Q: The target is a DUF1706 domain-containing protein from Paenibacillus: MAIAGTWSIQDIISHIMGWDKSLTKTLIQIINDEQVSFQEQPDVQAFNDASVAFGRNMKPHELLNEAIAQRKQMIRKLKMVSELAFVRPFPNSPYTMENFLQQMFVLHDRHHKEQIMKALRAIR

The starting minibinder is: GSVRKKEATVTVKDSDGNEYTLDIKLSVTEDSNGRPDDVQLDSLKRKKVSGPSAAKPVMAPAIPNDDGTATVKIAFQDDKGKFKLVDATVPLN

Modelled complex:
């Protein structure tokens, strides 16, 4: 059942998981002292569509378990980033990992959490 | 809530003064009073190139504001790995 535009709760979870995978790649680049990239599909729409399609091939409990495992993997990589690396500006950009996460990840994650909570409240 | 489409062409500038003209398509979810309640990005395309020719959008979450607009928070990245965060504000009514 769609709860956010054309997306179901499962689609939102799949979308969050796709973003977690992308951020995990970026964290690995930082840990390895590599140039940061945000490699994805040919465009943002294609990236979102691929993430949603991935989750639609899974049973709901399998999707939830995979999403949790991916979030735990992302957190493990985040904990490996030194405090200095976390607050140091990226090469050739004025942003740090800290303010990038706050602007692009935290706000987005909070928004989707609210979408899910709102849909869950509406079931009652 | 009902879902409708919103299309906008916006011009934004990065911190280096480069302009980007963007075609943005959103799905807007309305509440029972017909007010915008939620938003989903359907597509974002760079319409013309001025400034760094290889810079392309690599992330673009759309977040509804409480004033009837949405903010699309765009990360542009060029072929040298430099990235910039740019906000585009789109009216939803």
């Amino acid at each position: 059942m769609a709860i956010a535009g054309t997306w179901s709760i499962q689609d939102i979870i799949s979308h969050i998981m796709g973003w977690d995978k992308s951020l995990t790649k970026t964290l690995i680049q930082i840990i390895n002292d590599e140039q940061v990239s945000f490699q994805e599909q040919p465009d943002v729409q294609a990236f979102n569509d691929a993430s949603v399609a991935f989750g639609r091939n899974m049973k709901p409990h399998e999707l939830l378990n995979e999403a949790i495992a991916q979030r735990k993997q992302m957190i493990r990589k985040l904990k490996m980033v030194s405090e200095l690396a976390f607050v140091r500006p990226f090469p050739n950009s004025p942003y740090t990992m800290e303010n990038f996460l706050q602007q692009m990840f935290v706000l987005h994650d909070r928004h989707h959490k609210e979408q899910i909570m709102k849909a869950l409240r509406a079931i009652r | 809530g009902s879902v409708r489409k919103k299309e906008a062409t916006v011009t934004v500038k990065d911190s280096d003064g480069n302009e980007y003209t963007l075609d943005i398509k959103l799905s807007v979810t309305e509440d029972s009073n017909g007010r915008p309640d939620d938003v989903q990005l359907d597509s974002l395309k760079r319409k013309k190139v001025s400034g760094p020719s290889a810079a392309k959008p690599v992330m673009a979450p759309a977040i509804p504001n409480d004033d009837g607009t949405a903010t699309v928070k765009i990360a542009f990245q060029d072929d040298k790995g430099k990235f910039k965060l740019v906000d585009a504000t789109v009216p939803l009514n």

A: All structures and binding outcomes here are computed predictions, not laboratory measurements.

Q: The first variant swaps I63T, P64L and L85F into the binder. Ile63 rests on target Leu107, Pro64 on His111, and Leu85 on Tyr95, Phe100, Gln103 and Met104. Predicted gain, loss, or wash?

A: Loss. The variant has no reliable placement on the target, so its contacts can't be read and no single swap can be blamed. The starting design remains the current lead.

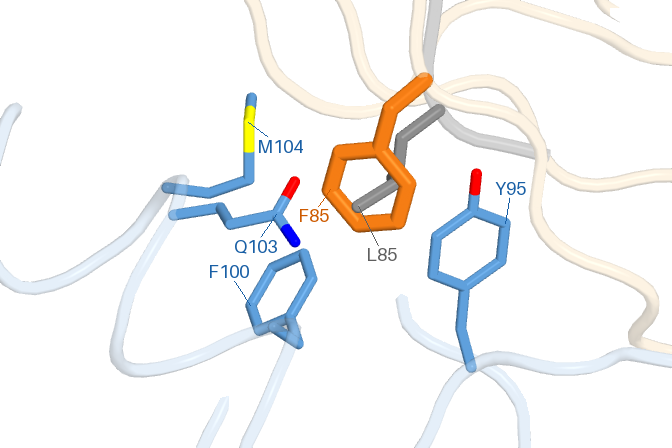
L85F near target Tyr95, Phe100, Gln103 and Met104, with the old side chain gray, the new one orange and target residues blue. Here and below, any dashes link polar atoms that lie close in one sampled model; the text goes by what most predictions agree on, which may be fewer bonds.

Q: Next are D37E, M59I and A62M. Asp37 forms a salt bridge with target Lys118, Met59 nestles against Trp19, Phe38, Phe100 and Met104, and Ala62 grazes His111. Is this variant predicted to out-bind the current lead?

A: No, it falls far short, with no trustworthy pose. Branched isoleucine may fit that hydrophobic patch less well than flexible methionine, though the swap isn't isolated.

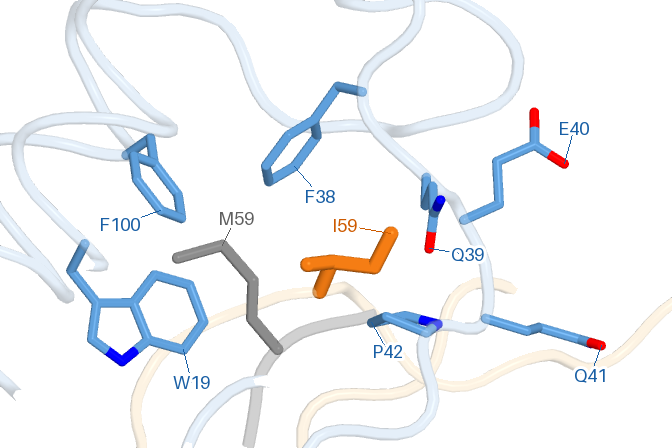
M59I with target Trp19, Phe38 and Phe100 among the residues shown.

Q: What about I63M, A75P and G81A? Ile63 meets target Leu107, Ala75 brushes Met104, and Gly81 skims Gln35 and Val36. Is predicted binding stronger or weaker?

A: Much weaker, and the pose is uncertain. Proline lacks the backbone NH used in strand pairing, so A75P could disturb the binder's fifth strand, although the other swaps may contribute.

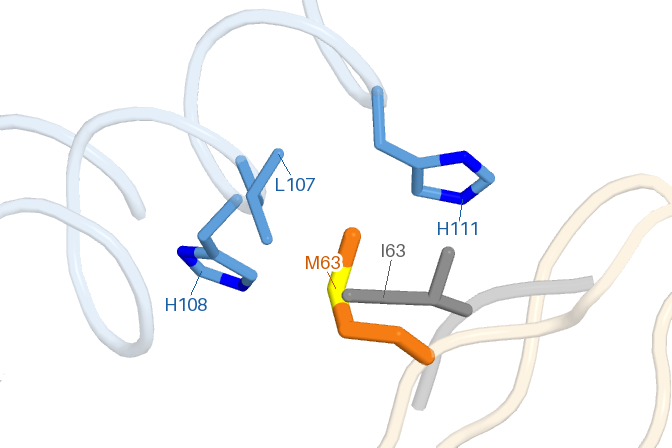
I63M beside target Leu107, His108 and His111.

Q: Take V3I and F83I. Val3 touches target Gly5. Phe83 lies against target Phe38, Phe90, Ser93, Tyr95 and Phe100, with a backbone hydrogen bond to Ser93. Do these improve predicted binding?

A: No, they're roughly neutral and aren't kept. Ile3 still touches Gly5, and Ile83 retains Phe38, Phe90 and the backbone bond. This aromatic cluster apparently accepts a smaller hydrophobic partner.

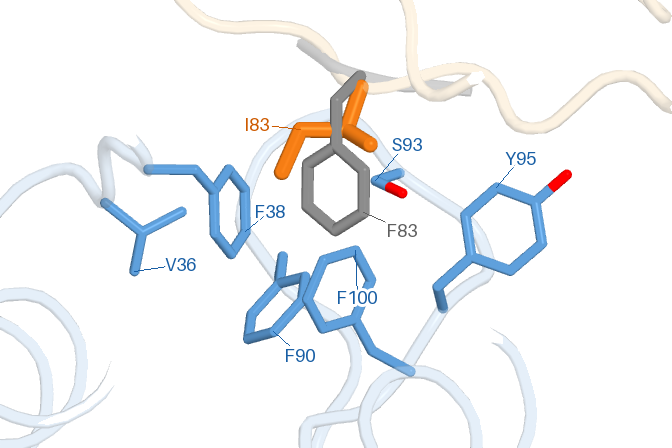
F83I among target Phe38, Phe90, Ser93, Tyr95 and Phe100.

Q: Binder Lys84, in the sixth strand, only brushes target Tyr95. Tell me if K84S compromises predicted binding.

A: It doesn't; it strengthens it, and the variant becomes the current lead. Ser84 is just as peripheral, while binder Gln77 gains contact with target Phe38. The contacts don't clearly explain the benefit.

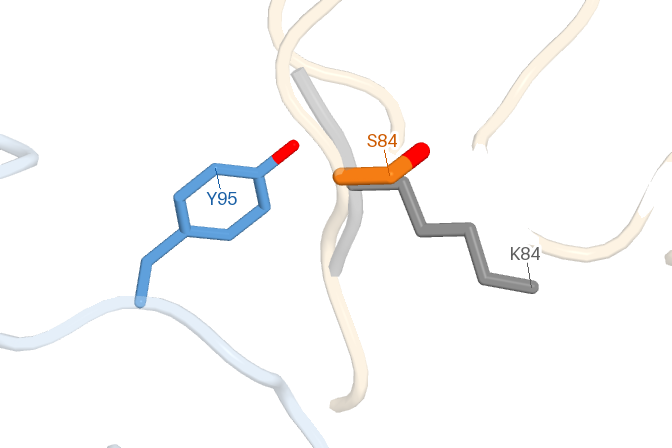
K84S next to target Tyr95.

Q: Now S27R, Q77S and L85V. Ser27 grazes target Gly5, Gln77 hydrogen-bonds to the backbone of Val36 and Phe38, and Leu85 covers Tyr95, Phe100, Gln103 and Met104. Is the variant predicted to bind less or more avidly?

A: About equally, so the current lead stays. Arg27 only skims the target, Ser77 loses the hydrogen bonds, and Val85 keeps just Tyr95 and Met104. Binder Lys73 and Ala75 now press on target Met104, perhaps compensating.

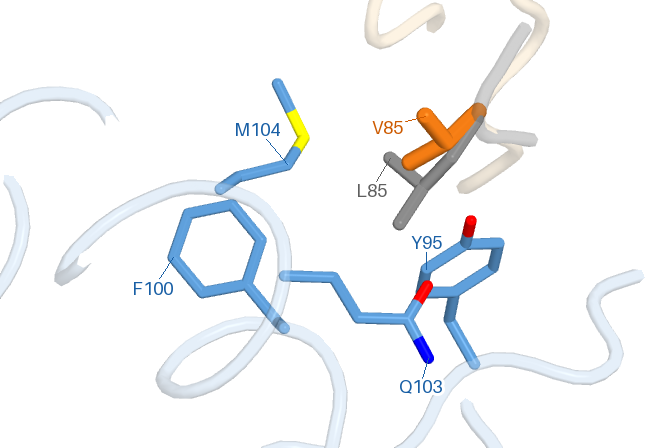
L85V facing target Tyr95, Phe100, Gln103 and Met104.

Q: Consider D38F, F83Y and L85Q. Asp38 hydrogen-bonds to target His111 and Gln115, while Phe83 and Leu85 adjoin the aromatic cluster around target Tyr95. Gain, loss, or wash in the prediction?

A: A large loss, without a dependable pose. The swaps remove a hydrogen-bonding side chain from a polar site and bring polar groups to a greasy one; either mismatch could be costly.

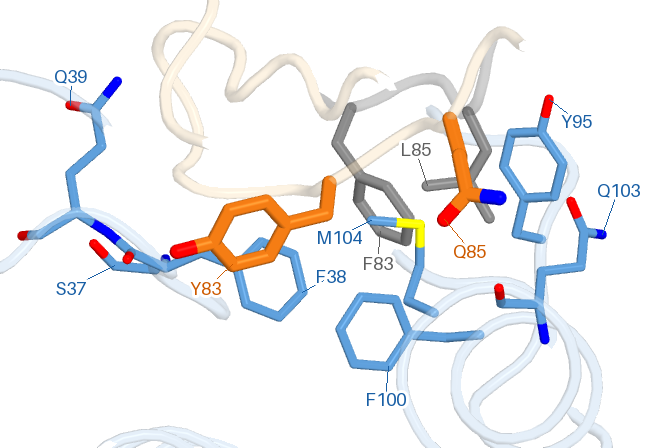
F83Y and L85Q laid onto the earlier design's pose, near target Phe38, Tyr95, Phe100 and Met104.

Q: Then D37E with P61Y. Asp37 pairs with target Lys118, and Pro61, in the fourth strand, sits against target Trp19, Met104 and His108. Can this variant out-bind the current lead in the prediction?

A: Yes, by a wide margin, and both swaps carry forward. Glu37 preserves the salt bridge. Tyr61 keeps proline's partners, reaches target Leu107 and hydrogen-bonds to the backbone of Gln103 and His108. Fuller contact with that helix may help, but the credit belongs to the pair.

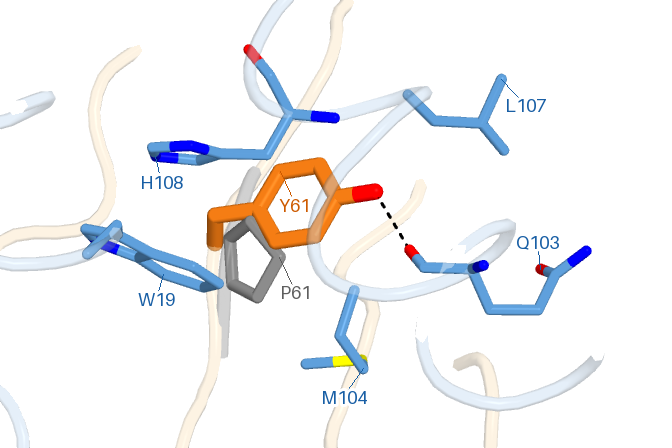
P61Y amid target Trp19, Gln103, Met104, Leu107 and His108.

Q: Next come L41Y, K73N and L85W. Leu41 meets target Val44 and Asn48, Lys73 bonds to Gln103 and leans on Leu107, and Leu85 covers Tyr95, Phe100, Gln103 and Met104. A stronger or weaker predicted binder?

A: Far weaker, with no credible placement. Tryptophan might crowd its site, and asparagine lacks lysine's long nonpolar stem, but the cause is unresolved.

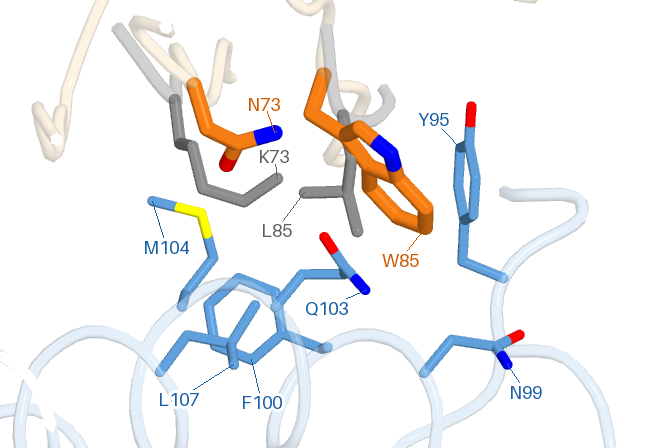
L85W and K73N laid onto the earlier design's pose, near target Tyr95, Phe100, Gln103 and Leu107.

Q: How about Y61T, K80N and F83I? Tyr61 spans target Trp19 and the helix from Gln103 to His108. Lys80 makes a backbone bond to target Asn92, and Phe83 touches Phe38, Phe100 and Ser93. Does predicted binding improve?

A: Yes, and this becomes the current lead. Thr61 keeps only Trp19 and His108, Asn80's backbone bonds to target Gln35 instead, and Ile83 trades Phe100 for Phe90. Binder Asp38 regains a bond to target His111, and Gln40 bonds to Ala4's backbone. Those shifts may matter; tyrosine's extra reach appears dispensable.

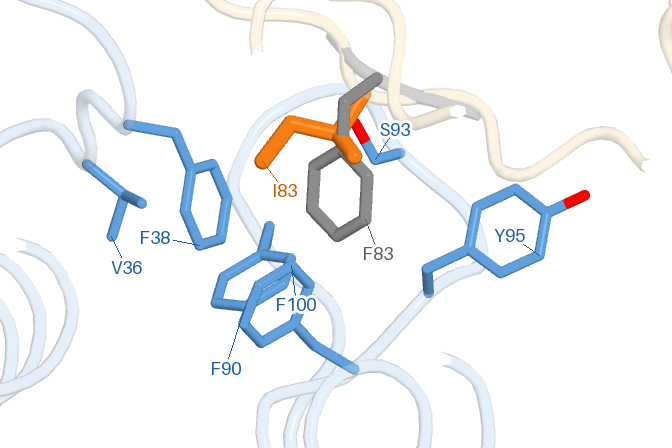
F83I beside target Val36, Phe38, Phe90 and Phe100.

Q: In K56L, P64T and I74V, Lys56 has no lasting target partner, Pro64 rests on target His111, and Ile74 grazes Met104. Tell me if these compromise predicted binding.

A: Yes, binding is compromised. Leu56 and Val74 add nothing, Thr64 lets go of His111, and binder Ala62 loses its backbone bond to that histidine. Proline's rigid ring may hold this stretch in place.

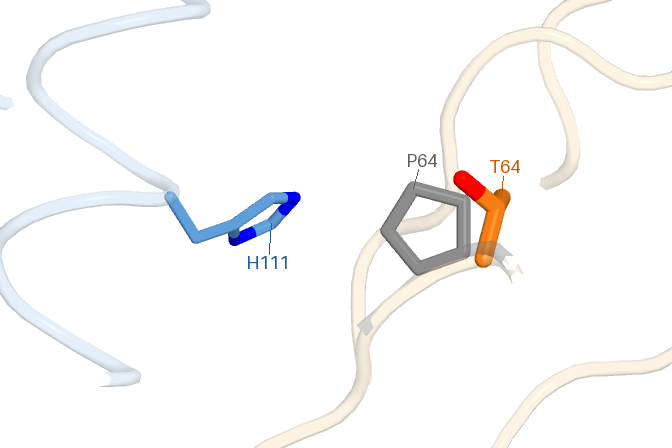
P64T near target His111.

Q: Try K73H and L85F. Lys73 lies along target Gln103, Met104 and Leu107, and Leu85 along Tyr95, Asn99, Phe100 and Gln103. Less or more avid, as predicted?

A: Equally avid, so neither is kept. His73 retains Met104 and Leu107. Phe85 exchanges Gln103 for Met104 and adds a backbone bond to Tyr95. Rings seem tolerable here, provided they still cover the hydrophobic surface.

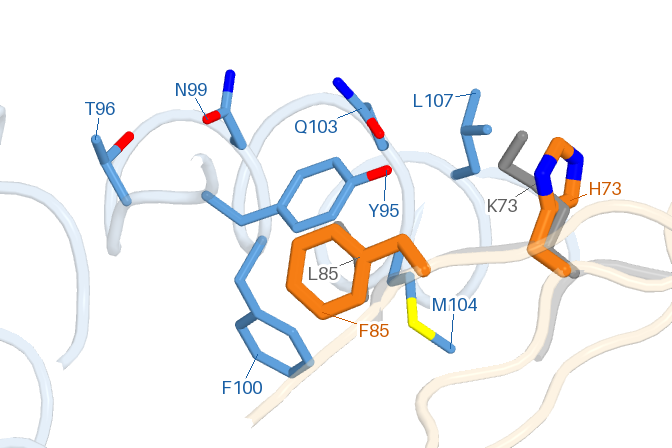
L85F and K73H with target Tyr95, Phe100, Met104 and Leu107.

Q: Now E37Y, K73E and L85M. Glu37 here only brushes target Lys118, while Lys73 and Leu85 flank target Gln103 as before. Predicted gain, loss, or wash?

A: A heavy loss. Tyr37 stays marginal, Glu73 touches only Met104, and Met85 makes the same contacts phenylalanine did. Suspicion falls on removing the acid near Lys118 or placing one beside hydrophobic Met104, though neither is isolated.

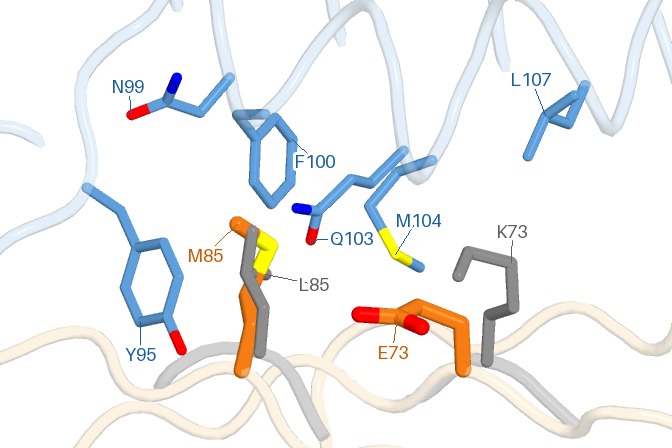
L85M and K73E by target Tyr95, Phe100, Gln103, Met104 and Leu107.

Q: E37D and T61Y restore earlier residues. Glu37 grazes target Lys118, and Thr61 touches Trp19 and His108. Is this variant predicted to out-bind the current lead?

A: No, it ties, and the current lead stands. Asp37 forms the salt bridge and Tyr61 recovers its broad helix contacts, but binder Asp38 and Gln40 lose their bonds to target His111 and Ala4. The two arrangements seem to be comparable alternatives.

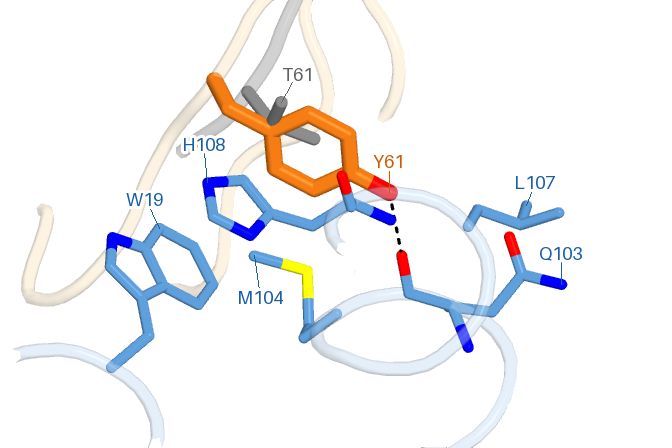
T61Y with target Trp19, Gln103, Met104, Leu107 and His108.

Q: L85S comes alone. Leu85 covers target Tyr95, Asn99, Phe100 and Gln103. Stronger or weaker predicted binding?

A: Weaker. Ser85 touches and hydrogen-bonds to Tyr95 but reaches none of the others. A small polar side chain probably leaves too much of this largely hydrophobic patch uncovered for a hydrogen bond to repay.

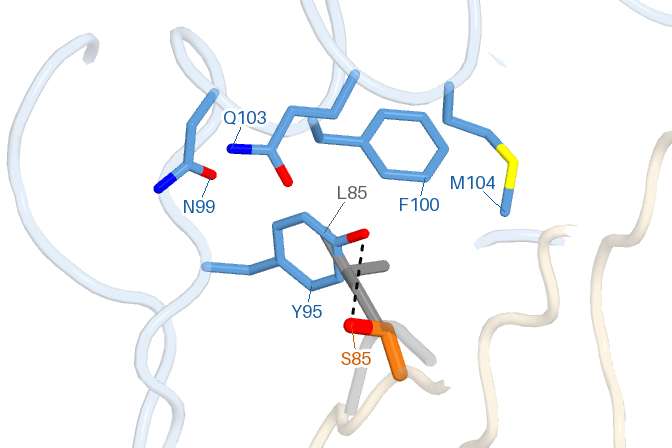
L85S facing target Tyr95, Asn99, Phe100, Gln103 and Met104.

Q: Take L41F, A62D and K82A. Leu41 and Ala62 make backbone bonds to target Asn48 and His111 respectively, and Lys82 touches Asn92. Do these improve predicted binding?

A: No, they make it worse. Asp62 and Ala82 keep their contacts, but Phe41 gives up the Asn48 bond and leans on target Val44. Binder Ile63 also slips off target His111. The larger residues may nudge the third and fourth strands out of place.

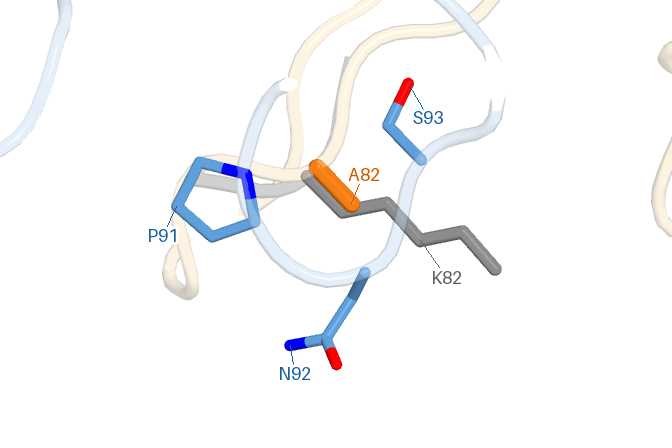
K82A near target Pro91, Asn92 and Ser93.

Q: With L41F and A62F, the same residues bonded to target Asn48 and His111 both become aromatic. Tell me if that compromises predicted binding.

A: Yes, severely. Phe41 touches Val44 and Phe62 touches His111, but both backbone bonds vanish, as does binder Asp38's bond to His111. Added bulk apparently can't replace close polar pairing here.

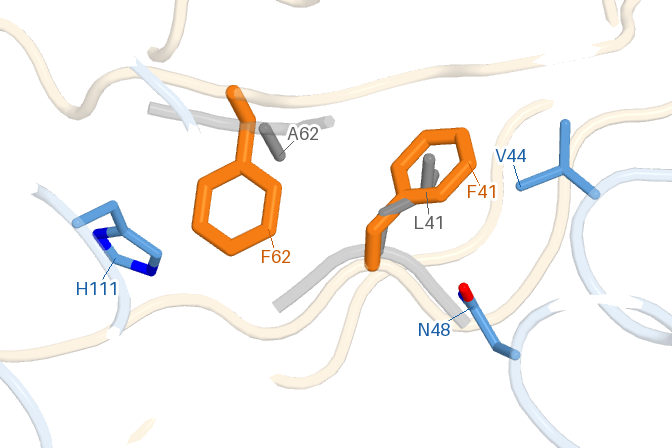
L41F and A62F with target Val44, Asn48 and His111.

Q: Next are D42K, K56S and A75L. Asp42 skims target Gln45 and Asn48, Lys56 has no consistent partner, and Ala75 touches target Met104. Is the variant predicted to bind less or more avidly?

A: More avidly, and it becomes the current lead. Lys42 hydrogen-bonds to target Thr6, Ser56 remains unengaged, and Leu75 reaches Phe38 and Phe100 as well as Met104. Binder Lys73 also bonds to target Gln103's backbone. Leucine plausibly fills hydrophobic space that alanine left open, though the swaps share the credit.

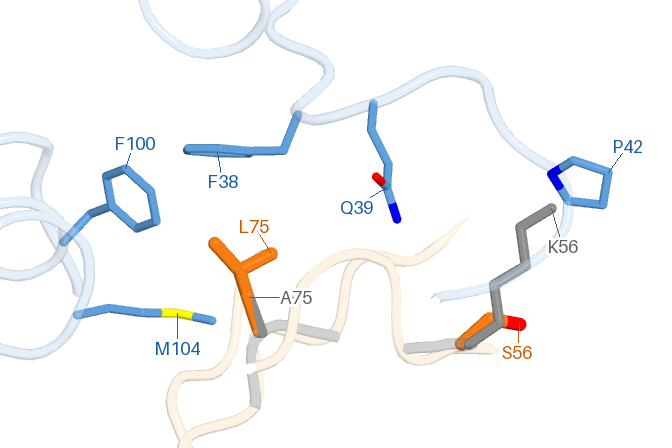
A75L and K56S with target Phe38, Gln39, Pro42, Phe100 and Met104.

Q: Consider D38Y and T61N. Asp38 hydrogen-bonds to target His111 and Gln115, and Thr61 sits against Trp19 and His108. Predicted gain, loss, or wash?

A: A large loss. Tyr38 spreads over target His111, Glu114, Gln115 and Lys118 and bonds to Glu114's backbone, but aspartate's bonds are gone. Asn61 keeps threonine's partners and bonds to target Met104's backbone, while binder Lys73 leaves Leu107. Broader contact probably doesn't make up for the lost acid, though Asn61 may also be at fault.

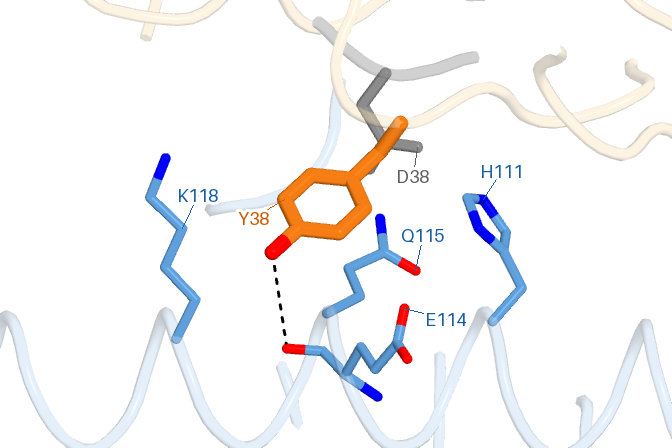
D38Y along target His111, Glu114, Gln115 and Lys118.

Q: Which design comes out best overall?

A: It carries D37E, D42K, K56S, P61T, A75L, K80N, F83I and K84S, and is predicted to bind far better than the start, with a confidently modelled interface. Its sequence is: GSVRKKEATVTVKDSDGNEYTLDIKLSVTEDSNGRPEDVQLKSLKRKKVSGPSAASPVMATAIPNDDGTATVKILFQDDNGKISLVDATVPLN

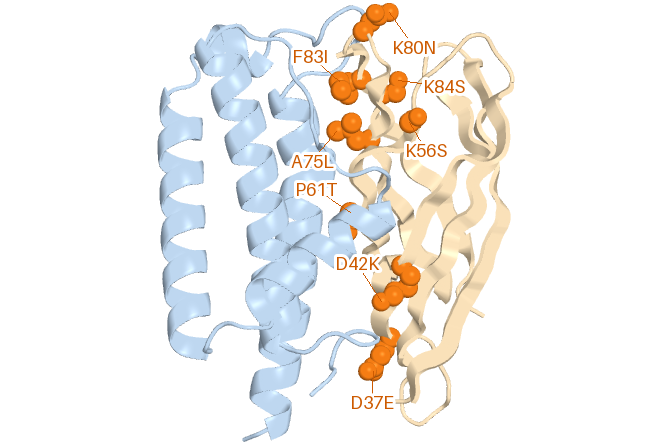
The whole final complex, target pale blue and binder pale orange, with side chains that differ from the start as orange spheres.

Q: What does this target want from a binder?

A: The predictions favor hydrophobic coverage of target Trp19, Phe38, Phe90, Tyr95, Phe100 and Met104, supplied by binder Met59, Leu75, Ile83 and Leu85. Binder Ile63 and the stem of Lys73 cover target Leu107. Threonine or tyrosine suits binder position 61, against target Trp19 and His108, and serine is favored over lysine at 84.

At the polar edge, they favor acids at binder positions 37 and 38, facing target Lys118, His111 and Gln115. Binder Leu41 and Ala62 provide backbone bonds to target Asn48 and His111, Pro64 rests on that histidine, and Lys42 reaches target Thr6.

The clearest thing to avoid is serine at binder position 85. Aromatics at 38, 41 or 62, proline at 75 and glutamate at 73 also appear only in variants predicted to bind worse, but always alongside other swaps, so those warnings are less certain.